# Fitting a helical minibinder to a cytochrome c

A cysteine is the most distinctive residue of the site we are looking at, and it shares a helical surface with a phenylalanine, a leucine and a histidine. Around them lie lysines, glutamates and several loops bearing arginines. Our target is cytochrome c from Sulfuricellaceae, and our binder is a helical protein of 82 residues.

Here is the target: MMIRRLPLLLLACLTLASCGHSEVDTHQGQPVTKRKQMFKEILQSFEPMGMAVRGRRPYDKDQFLQHALTLQTLSTQPWQYFTPDSNYSPTRAKPDVWGKPVEFKQAQQKFVDATAKLAASAKTGDLDVIRHDFHAVEDSCKACHQQFRGIPH

And here is the starting design: MTFKEAVKLLLEKLRELIKKYLKNPEKYKEEFEIYKKYAEEKADSNEDLWMLVFDFNNYFGIPFDDLYDAYYDVVEEYEKEQ

The predicted pose of the binder on its target:
């Protein structure tokens, strides 16, 4: 039996290449896609800290600190993807992101400052202070979302 | 359980939290259905389920503690079967 499948593999590769563009974000620089990905990365650090703070998962000082430092680093990065031309479906951003830029910047700064404070308390390992600072991060997320994040459509 | 079943379970827990905290839950039926459709069609990761916690805190005012408990209970059950 001949194991010569090479022509069929080449044909399959060519046919796969012709199908691959109908579902992608086609806007220049893909800013909606990029900021959604940045928020998912933020949540990957945030969620484990929330579980530890609430006693659902064991608190480990070094692991918690790594998440807090990662969150602090990520906290400045999504805002570059709120460009003036990025109010298109499937964005969850309300028009006030662009209509009230000073208020949006203030909400960003509250989040950045809260994550910096959490990273500092995470270095101490003082779980009471950590819980307080984690709740301040939560509150900064809520405040921004109440003004600038809409219902899905 | 499958991930789709985990989404459904979380949505049922979130519906019960609406009933617990909101004085007239029937006024919010359309908004809940919007979130339900979105989650059932688009959620594909634990991060998407976690985002429902923030959506429900933001839109319905449900306390984070109850929302985290609902999320954690679902994710523990889902991950136990992996």
């Amino acid at each position: 039996m001949m194991i010569r499948r090479l022509p069929l593999l080449l044909l399959a590769c060519l046919t796969l290449a012709s199908c691959g563009h109908s579902e992608v974000d086609t806007h220049q620089g893909q800013p909606v896609t990029k900021r959604k990905q940045m928020f998912k990365e933020i949540l990957q650090s945030f969620e484990p800290m929330g579980m530890a703070v609430r006693g659902r998962r064991p608190y480990d000082k070094d692991q918690f600190l790594q998440h807090a430092l990662t969150l602090q680093t990520l906290s400045t990065q999504p805002w570059q993807y709120f460009t003036p031309d990025s109010n298109y479906s499937p964005t969850r951003a309300k028009p006030d992101v662009w209509g009230k830029p000073v208020e949006f910047k203030q909400a960003q700064q509250k989040f950045v400052d809260a994550t910096a404070k959490l990273a500092a308390s995470a270095k101490t390992g003082d779980l009471d202070v950590i819980r307080h600072d984690f709740h301040a991060v939560e509150d900064s997320c809520k405040a921004c979302h109440q003004q600038f994040r809409g219902i899905p459509h | 359980m499958t991930f789709k079943e985990a989404v459904k379970l979380l949505l049922e827990k979130l519906r019960e939290l609406i009933k617990k905290y909101l004085k007239n839950p029937e006024k919010y039926k359309e908004e809940f259905e919007i979130y339900k459709k979105y989650a059932e069609e688009k959620a594909d990761s634990n991060e998407d389920l976690w985002m429902l916690v923030f959506d429900f805190n933001n839109y319905f005012g449900i306390p984070f503690d109850d929302l985290y408990d609902a999320y954690y209970d679902v994710v523990e059950e889902y991950e136990k079967e992996q």

Every structure and every shift in binding here comes from computation, with nothing measured at the bench.

Let's get our bearings. The binder's third helix lays W50 and F54 against target F46, with F54 also reaching that cysteine, C141. Its fourth helix offers acidic and aromatic side chains to target R54, R56 and R57, while its second helix meets target I151 and P152. We compare each candidate with the current lead, which at first is the starting design.

## 1. E79D

We begin with E79D, near the end of the binder's fourth helix, and it ranks about the same as the start. The glutamate forms a salt bridge with target R57, whereas aspartate, one carbon shorter, has no lasting contact with the target. That bridge apparently contributes little, as is common for ion pairs exposed to water. We keep the starting design.

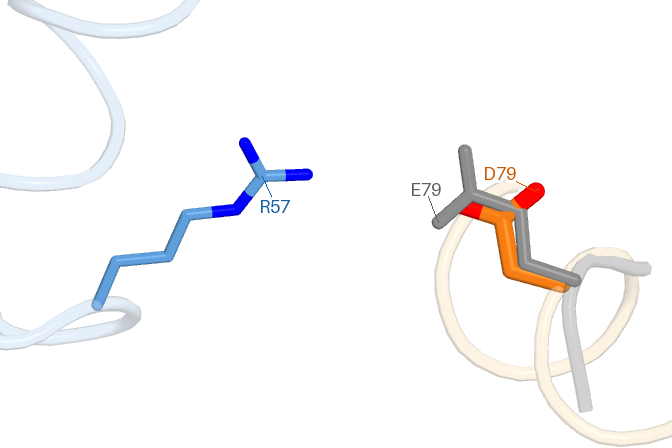
E79D beside target R57, with the old side chain in gray, the new one in orange and target residues in blue. Throughout, dashed lines are the polar contacts of just the one model drawn; the discussion ignores those that don't recur across predictions.

## 2. Y59F

Y59F, in the third helix, is predicted to be tolerated, with no advantage. Without its hydroxyl, the ring still rests against target I151 and also meets G150. Elsewhere, binder Y72 gains a hydrogen bond to the backbone of target M51. The hydroxyl at position 59 seems dispensable, and the current lead stands.

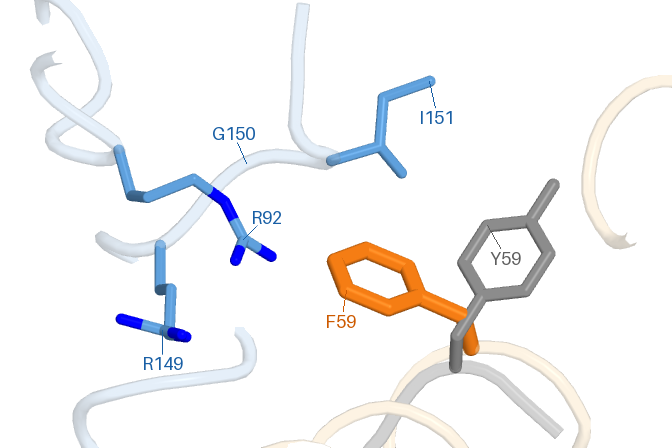
Y59F with target R92, R149, G150 and I151.

## 3. Y35M

Moving to the second helix, we find that Y35M leaves the ranking essentially unchanged. Tyrosine lies against target I151 and P152, and methionine retains only I151. Meanwhile binder E31 comes into contact with target I151, and binder Y72 again bonds to the backbone of target M51. These changes may offset one another, or each may be minor. Tyrosine stays.

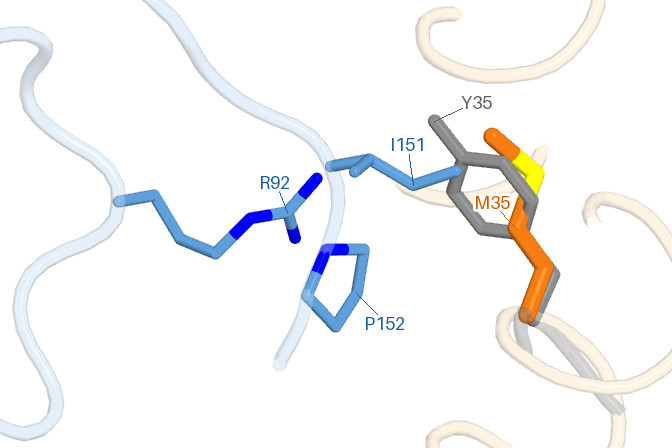
Y35M near target R92, I151 and P152.

## 4. Y68V

Y68V, in the fourth helix, brings a predicted gain. Tyrosine touches target R54 and E138 and forms a hydrogen bond with the glutamate. Valine keeps only the contact with R54.

Why would a smaller side chain help? Look at the rest of the binder: N58 gains a hydrogen bond to the backbone of target H145, and Y72 to the backbone of target M51. Perhaps removing the bulky ring lets the helices settle more comfortably, although the Y72 bond also appears in candidates that rank no better. We carry V68 forward in the current lead.

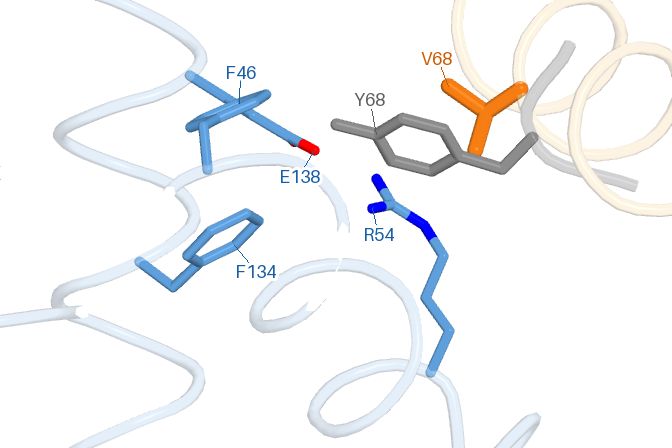
Y68V among target F46, R54, F134 and E138.

## 5. V68Q

At the same position, V68Q ranks worse than the current lead. Glutamine remains against target R54 and adds hydrogen bonds to both R54 and E138, and binder D69 gains a salt bridge with R54. However, binder Y72 loses its contact with target G50 and its bond to the backbone of target M51.

Notice that tyrosine and glutamine both bond to target E138, and both rank below valine. A reasonable inference is that this position suits a compact, nonpolar group, and that polar bonds here fail to repay the cost of shedding water and fitting a longer side chain. We keep valine.

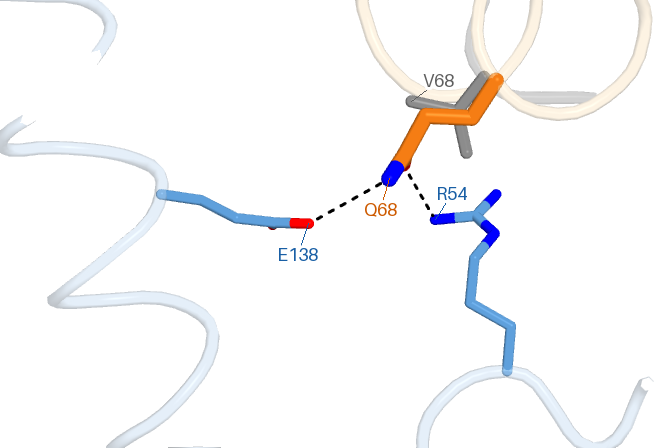
V68Q with target R54 and E138.

## 6. W50Y

The mutation W50Y, in the third helix, is predicted to be advantageous. In the current lead, tryptophan sits against target L43 and F46. Tyrosine preserves both contacts and also reaches target E47. On the fourth helix, binder F64 now touches target R54, while binder Y72 gives up its contact with target G50 and a hydrogen bond to the backbone of target E47.

A smaller ring with a polar tip may be better suited to a place where a hydrophobic patch meets a charged residue. Y50 joins V68 in the current lead.

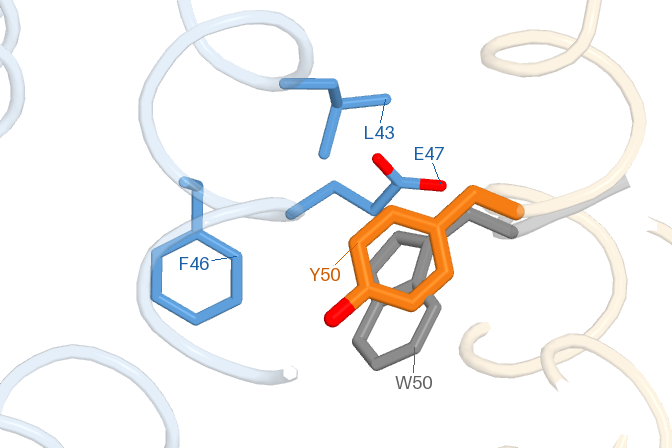
W50Y against target L43, F46 and E47.

## 7. M51E

Next door on the binder, M51E makes no appreciable difference to the prediction. Methionine lies along target L43 and R149. Glutamate trades that packing for a salt bridge with R149, and binder F64 loses touch with target R54. The new charge pair plausibly just compensates for the lost packing, and methionine is retained.

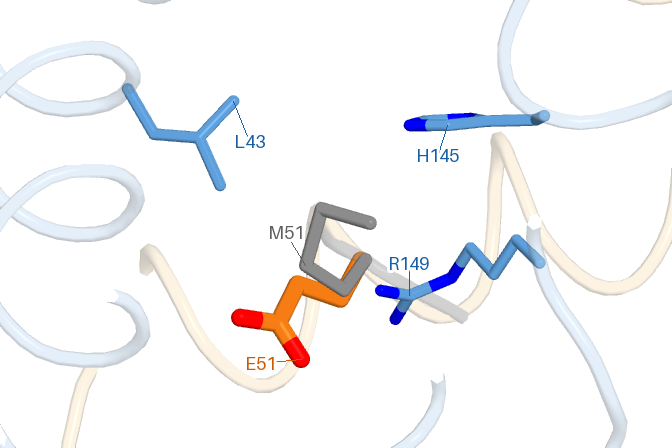
Binder mutation M51E with target L43, H145 and R149.

## 8. K42Y

With K42Y in the second helix, the candidate ranks level with the current lead. Lysine only grazes target E23, and the tyrosine ring makes fuller contact with it, while the contact between binder F64 and target R54 disappears. Covering more of this loop seems to offer no net benefit, so the mutation is left behind.

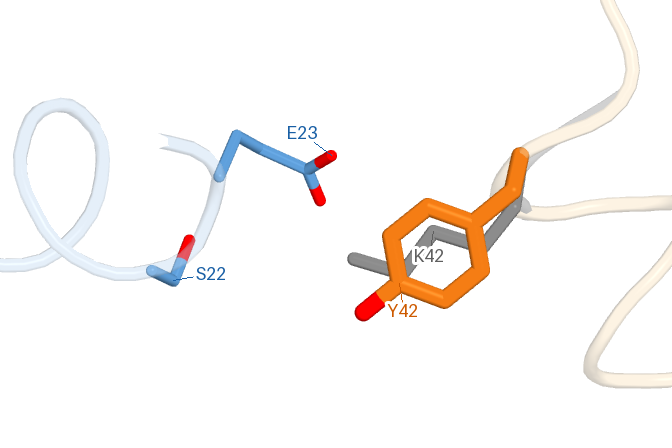
K42Y beside target S22 and E23.

## 9. D55E

D55E, in the third helix, gives a predicted loss. Aspartate forms salt bridges with target R92 and R149, and so does glutamate, so the contacts do not explain the result. One possibility is that the longer side chain must adopt a less comfortable shape to reach the same arginines. Keeping a charge and its partners is evidently no guarantee of keeping the rank. D55 stays.

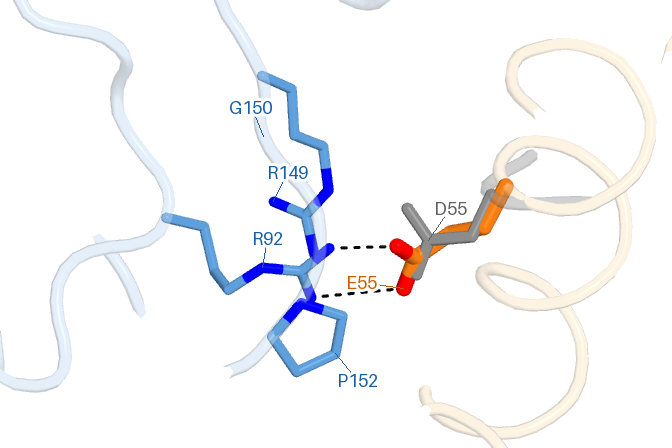
D55E among target R92, R149, G150 and P152.

## 10. Y71L

Back on the fourth helix, Y71L is predicted to be tolerated, though it brings no gain. Tyrosine leans on target E47 and hydrogen-bonds to it, whereas leucine finds no consistent partner. The binder's own E47 also ends up close to target E47, pairing like charges, and binder F64 parts from target R54. The contacts alone would suggest a penalty, yet none shows. The current lead is unchanged.

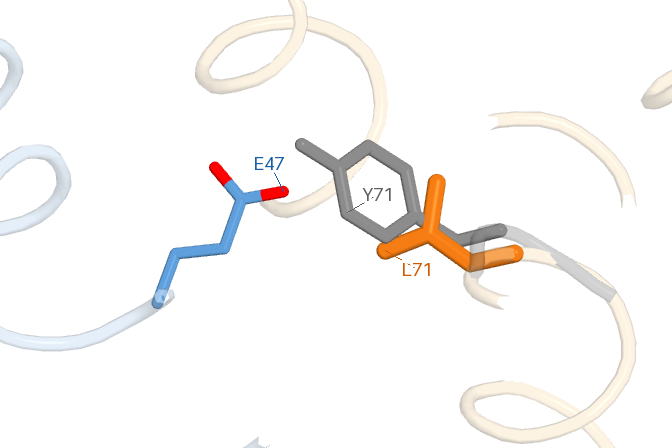
Y71L next to target E47.

## 11. K42G

K42G produces neither a predicted gain nor a loss. Removing this side chain from the second helix ends its glancing contact with target E23. Since lysine, tyrosine and glycine all rank alike, position 42 probably has little role in the interface. Glycine generally destabilizes helices, though no such cost is apparent in the ranking. We stay with lysine.

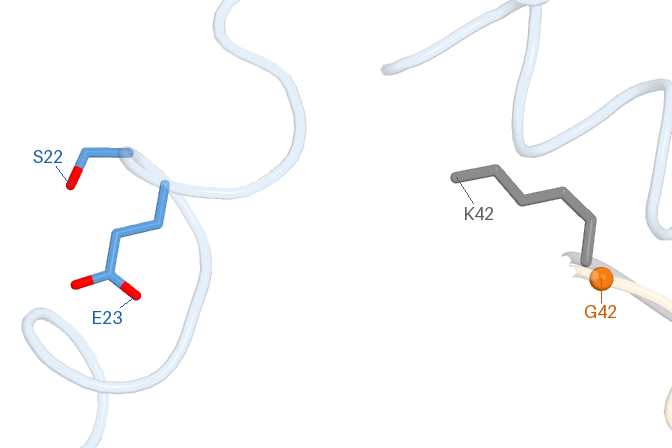
K42G with target S22 and E23.

## 12. Y71Q

The candidate carrying Y71Q ranks alongside the current lead. Glutamine preserves the hydrogen bond from the fourth helix to target E47 but lacks the ring's packing. Recall that leucine loses both and fares the same, which suggests that neither interaction is essential. Y71 remains.

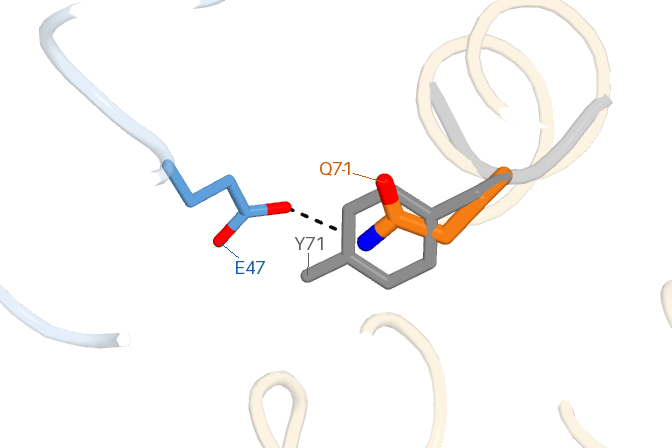
Y71Q beside target E47.

## 13. Y38W

Y38W enlarges a ring on the second helix, and the prediction holds steady. Either aromatic side chain rests on target P152. Proline is a good partner for aromatic faces, and tyrosine presumably already supplies what this one can use. We do not take up the mutation.

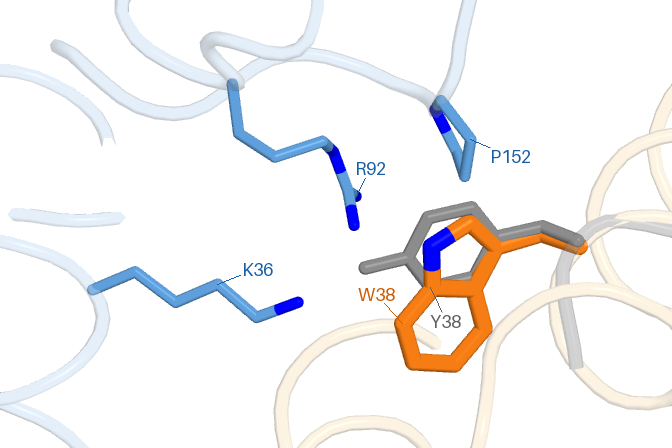
Y38W near target K36, R92 and P152.

## 14. E31D

For E31D, also in the second helix, the predicted effect is neutral. Neither glutamate nor aspartate keeps up a contact with the target here. Shortening an unengaged side chain while preserving its charge probably changes little that the target can feel, and the current lead carries on.

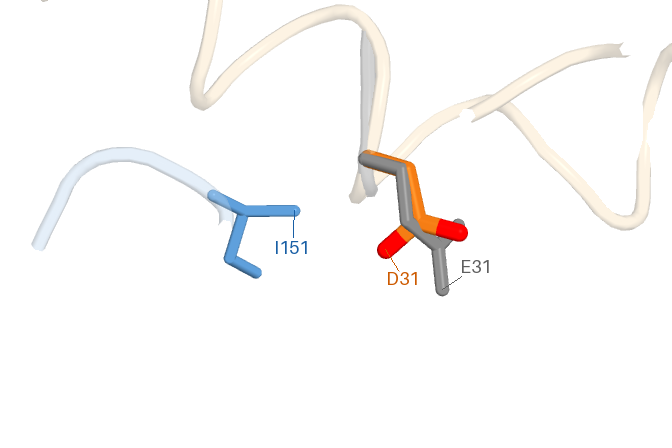
E31D with target I151.

## 15. N57D

N57D puts a negative charge on the third helix and ranks no better or worse. Asparagine just brushes target K142. Aspartate sits more fully against that lysine, but without forming a salt bridge, and binder F64 loses its contact with target R54. Bringing opposite charges together appears insufficient for a gain here, so N57 is kept.

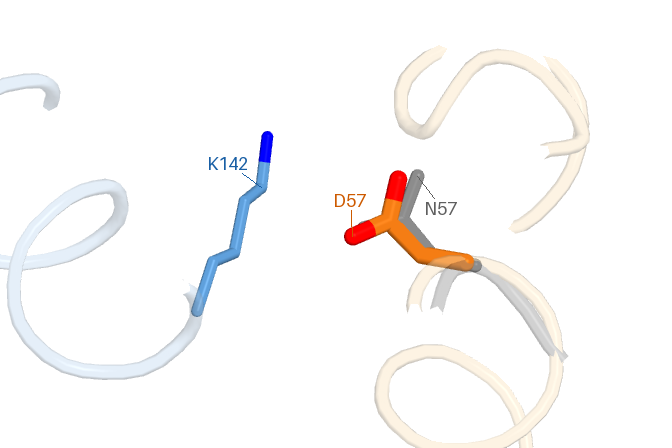
N57D beside target K142.

## 16. D65I

D65I takes a charge off the fourth helix, a change predicted to be tolerated without improvement. Aspartate's salt bridge with target R54 gives way to a faint touch from isoleucine. As with position 79, the binder seems able to spare this bridge. The current lead keeps its aspartate.

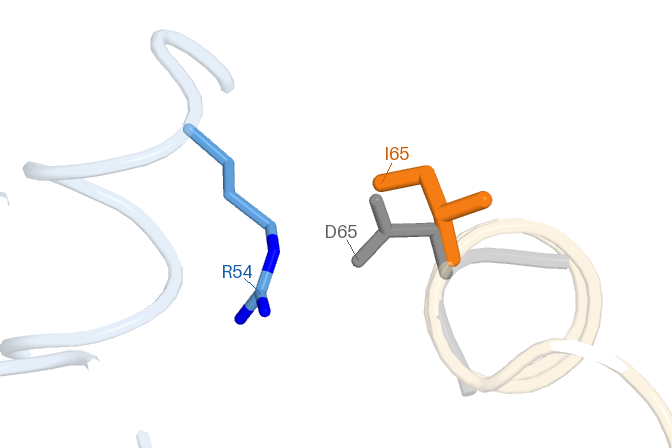
D65I next to target R54.

## 17. Y72F

Y72F, further along the same helix, comes out about even with the current lead. Tyrosine hydrogen-bonds to the backbone of target G50 and M51 and nestles against target M51 and R56. Phenylalanine loses those bonds, keeps the packing and extends it to G50, while binder F64 slips away from target R54. The ring may therefore matter more than its hydroxyl. We retain tyrosine.

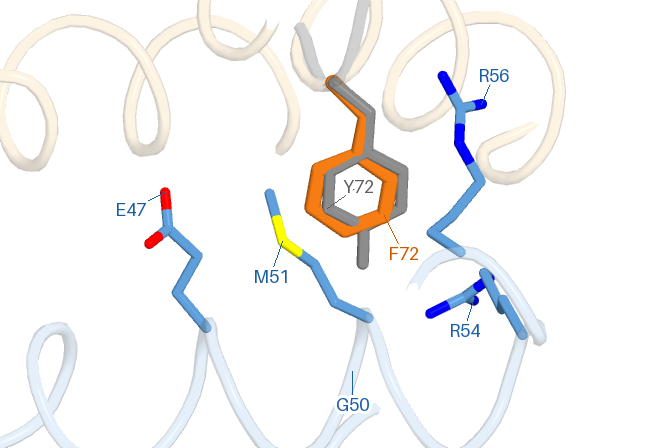
Y72F among target E47, G50, M51, R54 and R56.

## What this target wants from a binder

The best design overall is candidate 6, which combines Y68V and W50Y. It ranks far better than the start, and its interface is predicted with confidence.

Here is its sequence: MTFKEAVKLLLEKLRELIKKYLKNPEKYKEEFEIYKKYAEEKADSNEDLYMLVFDFNNYFGIPFDDLVDAYYDVVEEYEKEQ

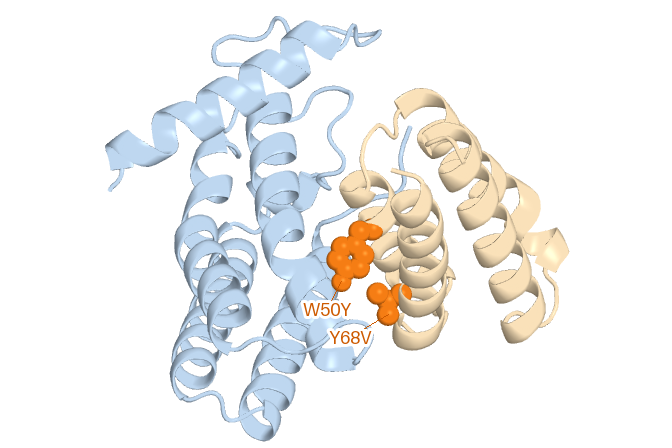
The whole final complex, with the target in pale blue, the binder in pale orange and the changed side chains, Y50 and V68, as orange spheres.

So what do the predictions favor? On the binder's third helix, they favor tyrosine over tryptophan at position 50, against target L43, F46 and E47, and aspartate over glutamate at position 55, paired with target R92 and R149. On the fourth helix, they favor a compact, nonpolar valine at position 68, beside target R54.

Around those positions, binder F54 covers target F46, C141, K142 and H145, and binder N58 bonds to the backbone of H145. Binder F64 meets target R54, E138 and K142, while binder D69, D73 and E76 pair with target R56. None of these is mutated, so their importance is inferred from the model alone. Either ring tried serves at binder position 38, against target P152, and at position 72, against target M51 and R56. Binder positions 31, 35, 42, 51, 57, 59, 65, 71 and 79 accept the substitutions tried, at least one at a time.

The predictions argue against a long polar or bulky side chain at binder position 68, the larger ring at 50 and the longer acid at 55. They also give little reason to add hydrogen bonds or salt bridges for their own sake. On this surface, they favor side chains whose size fits the space available.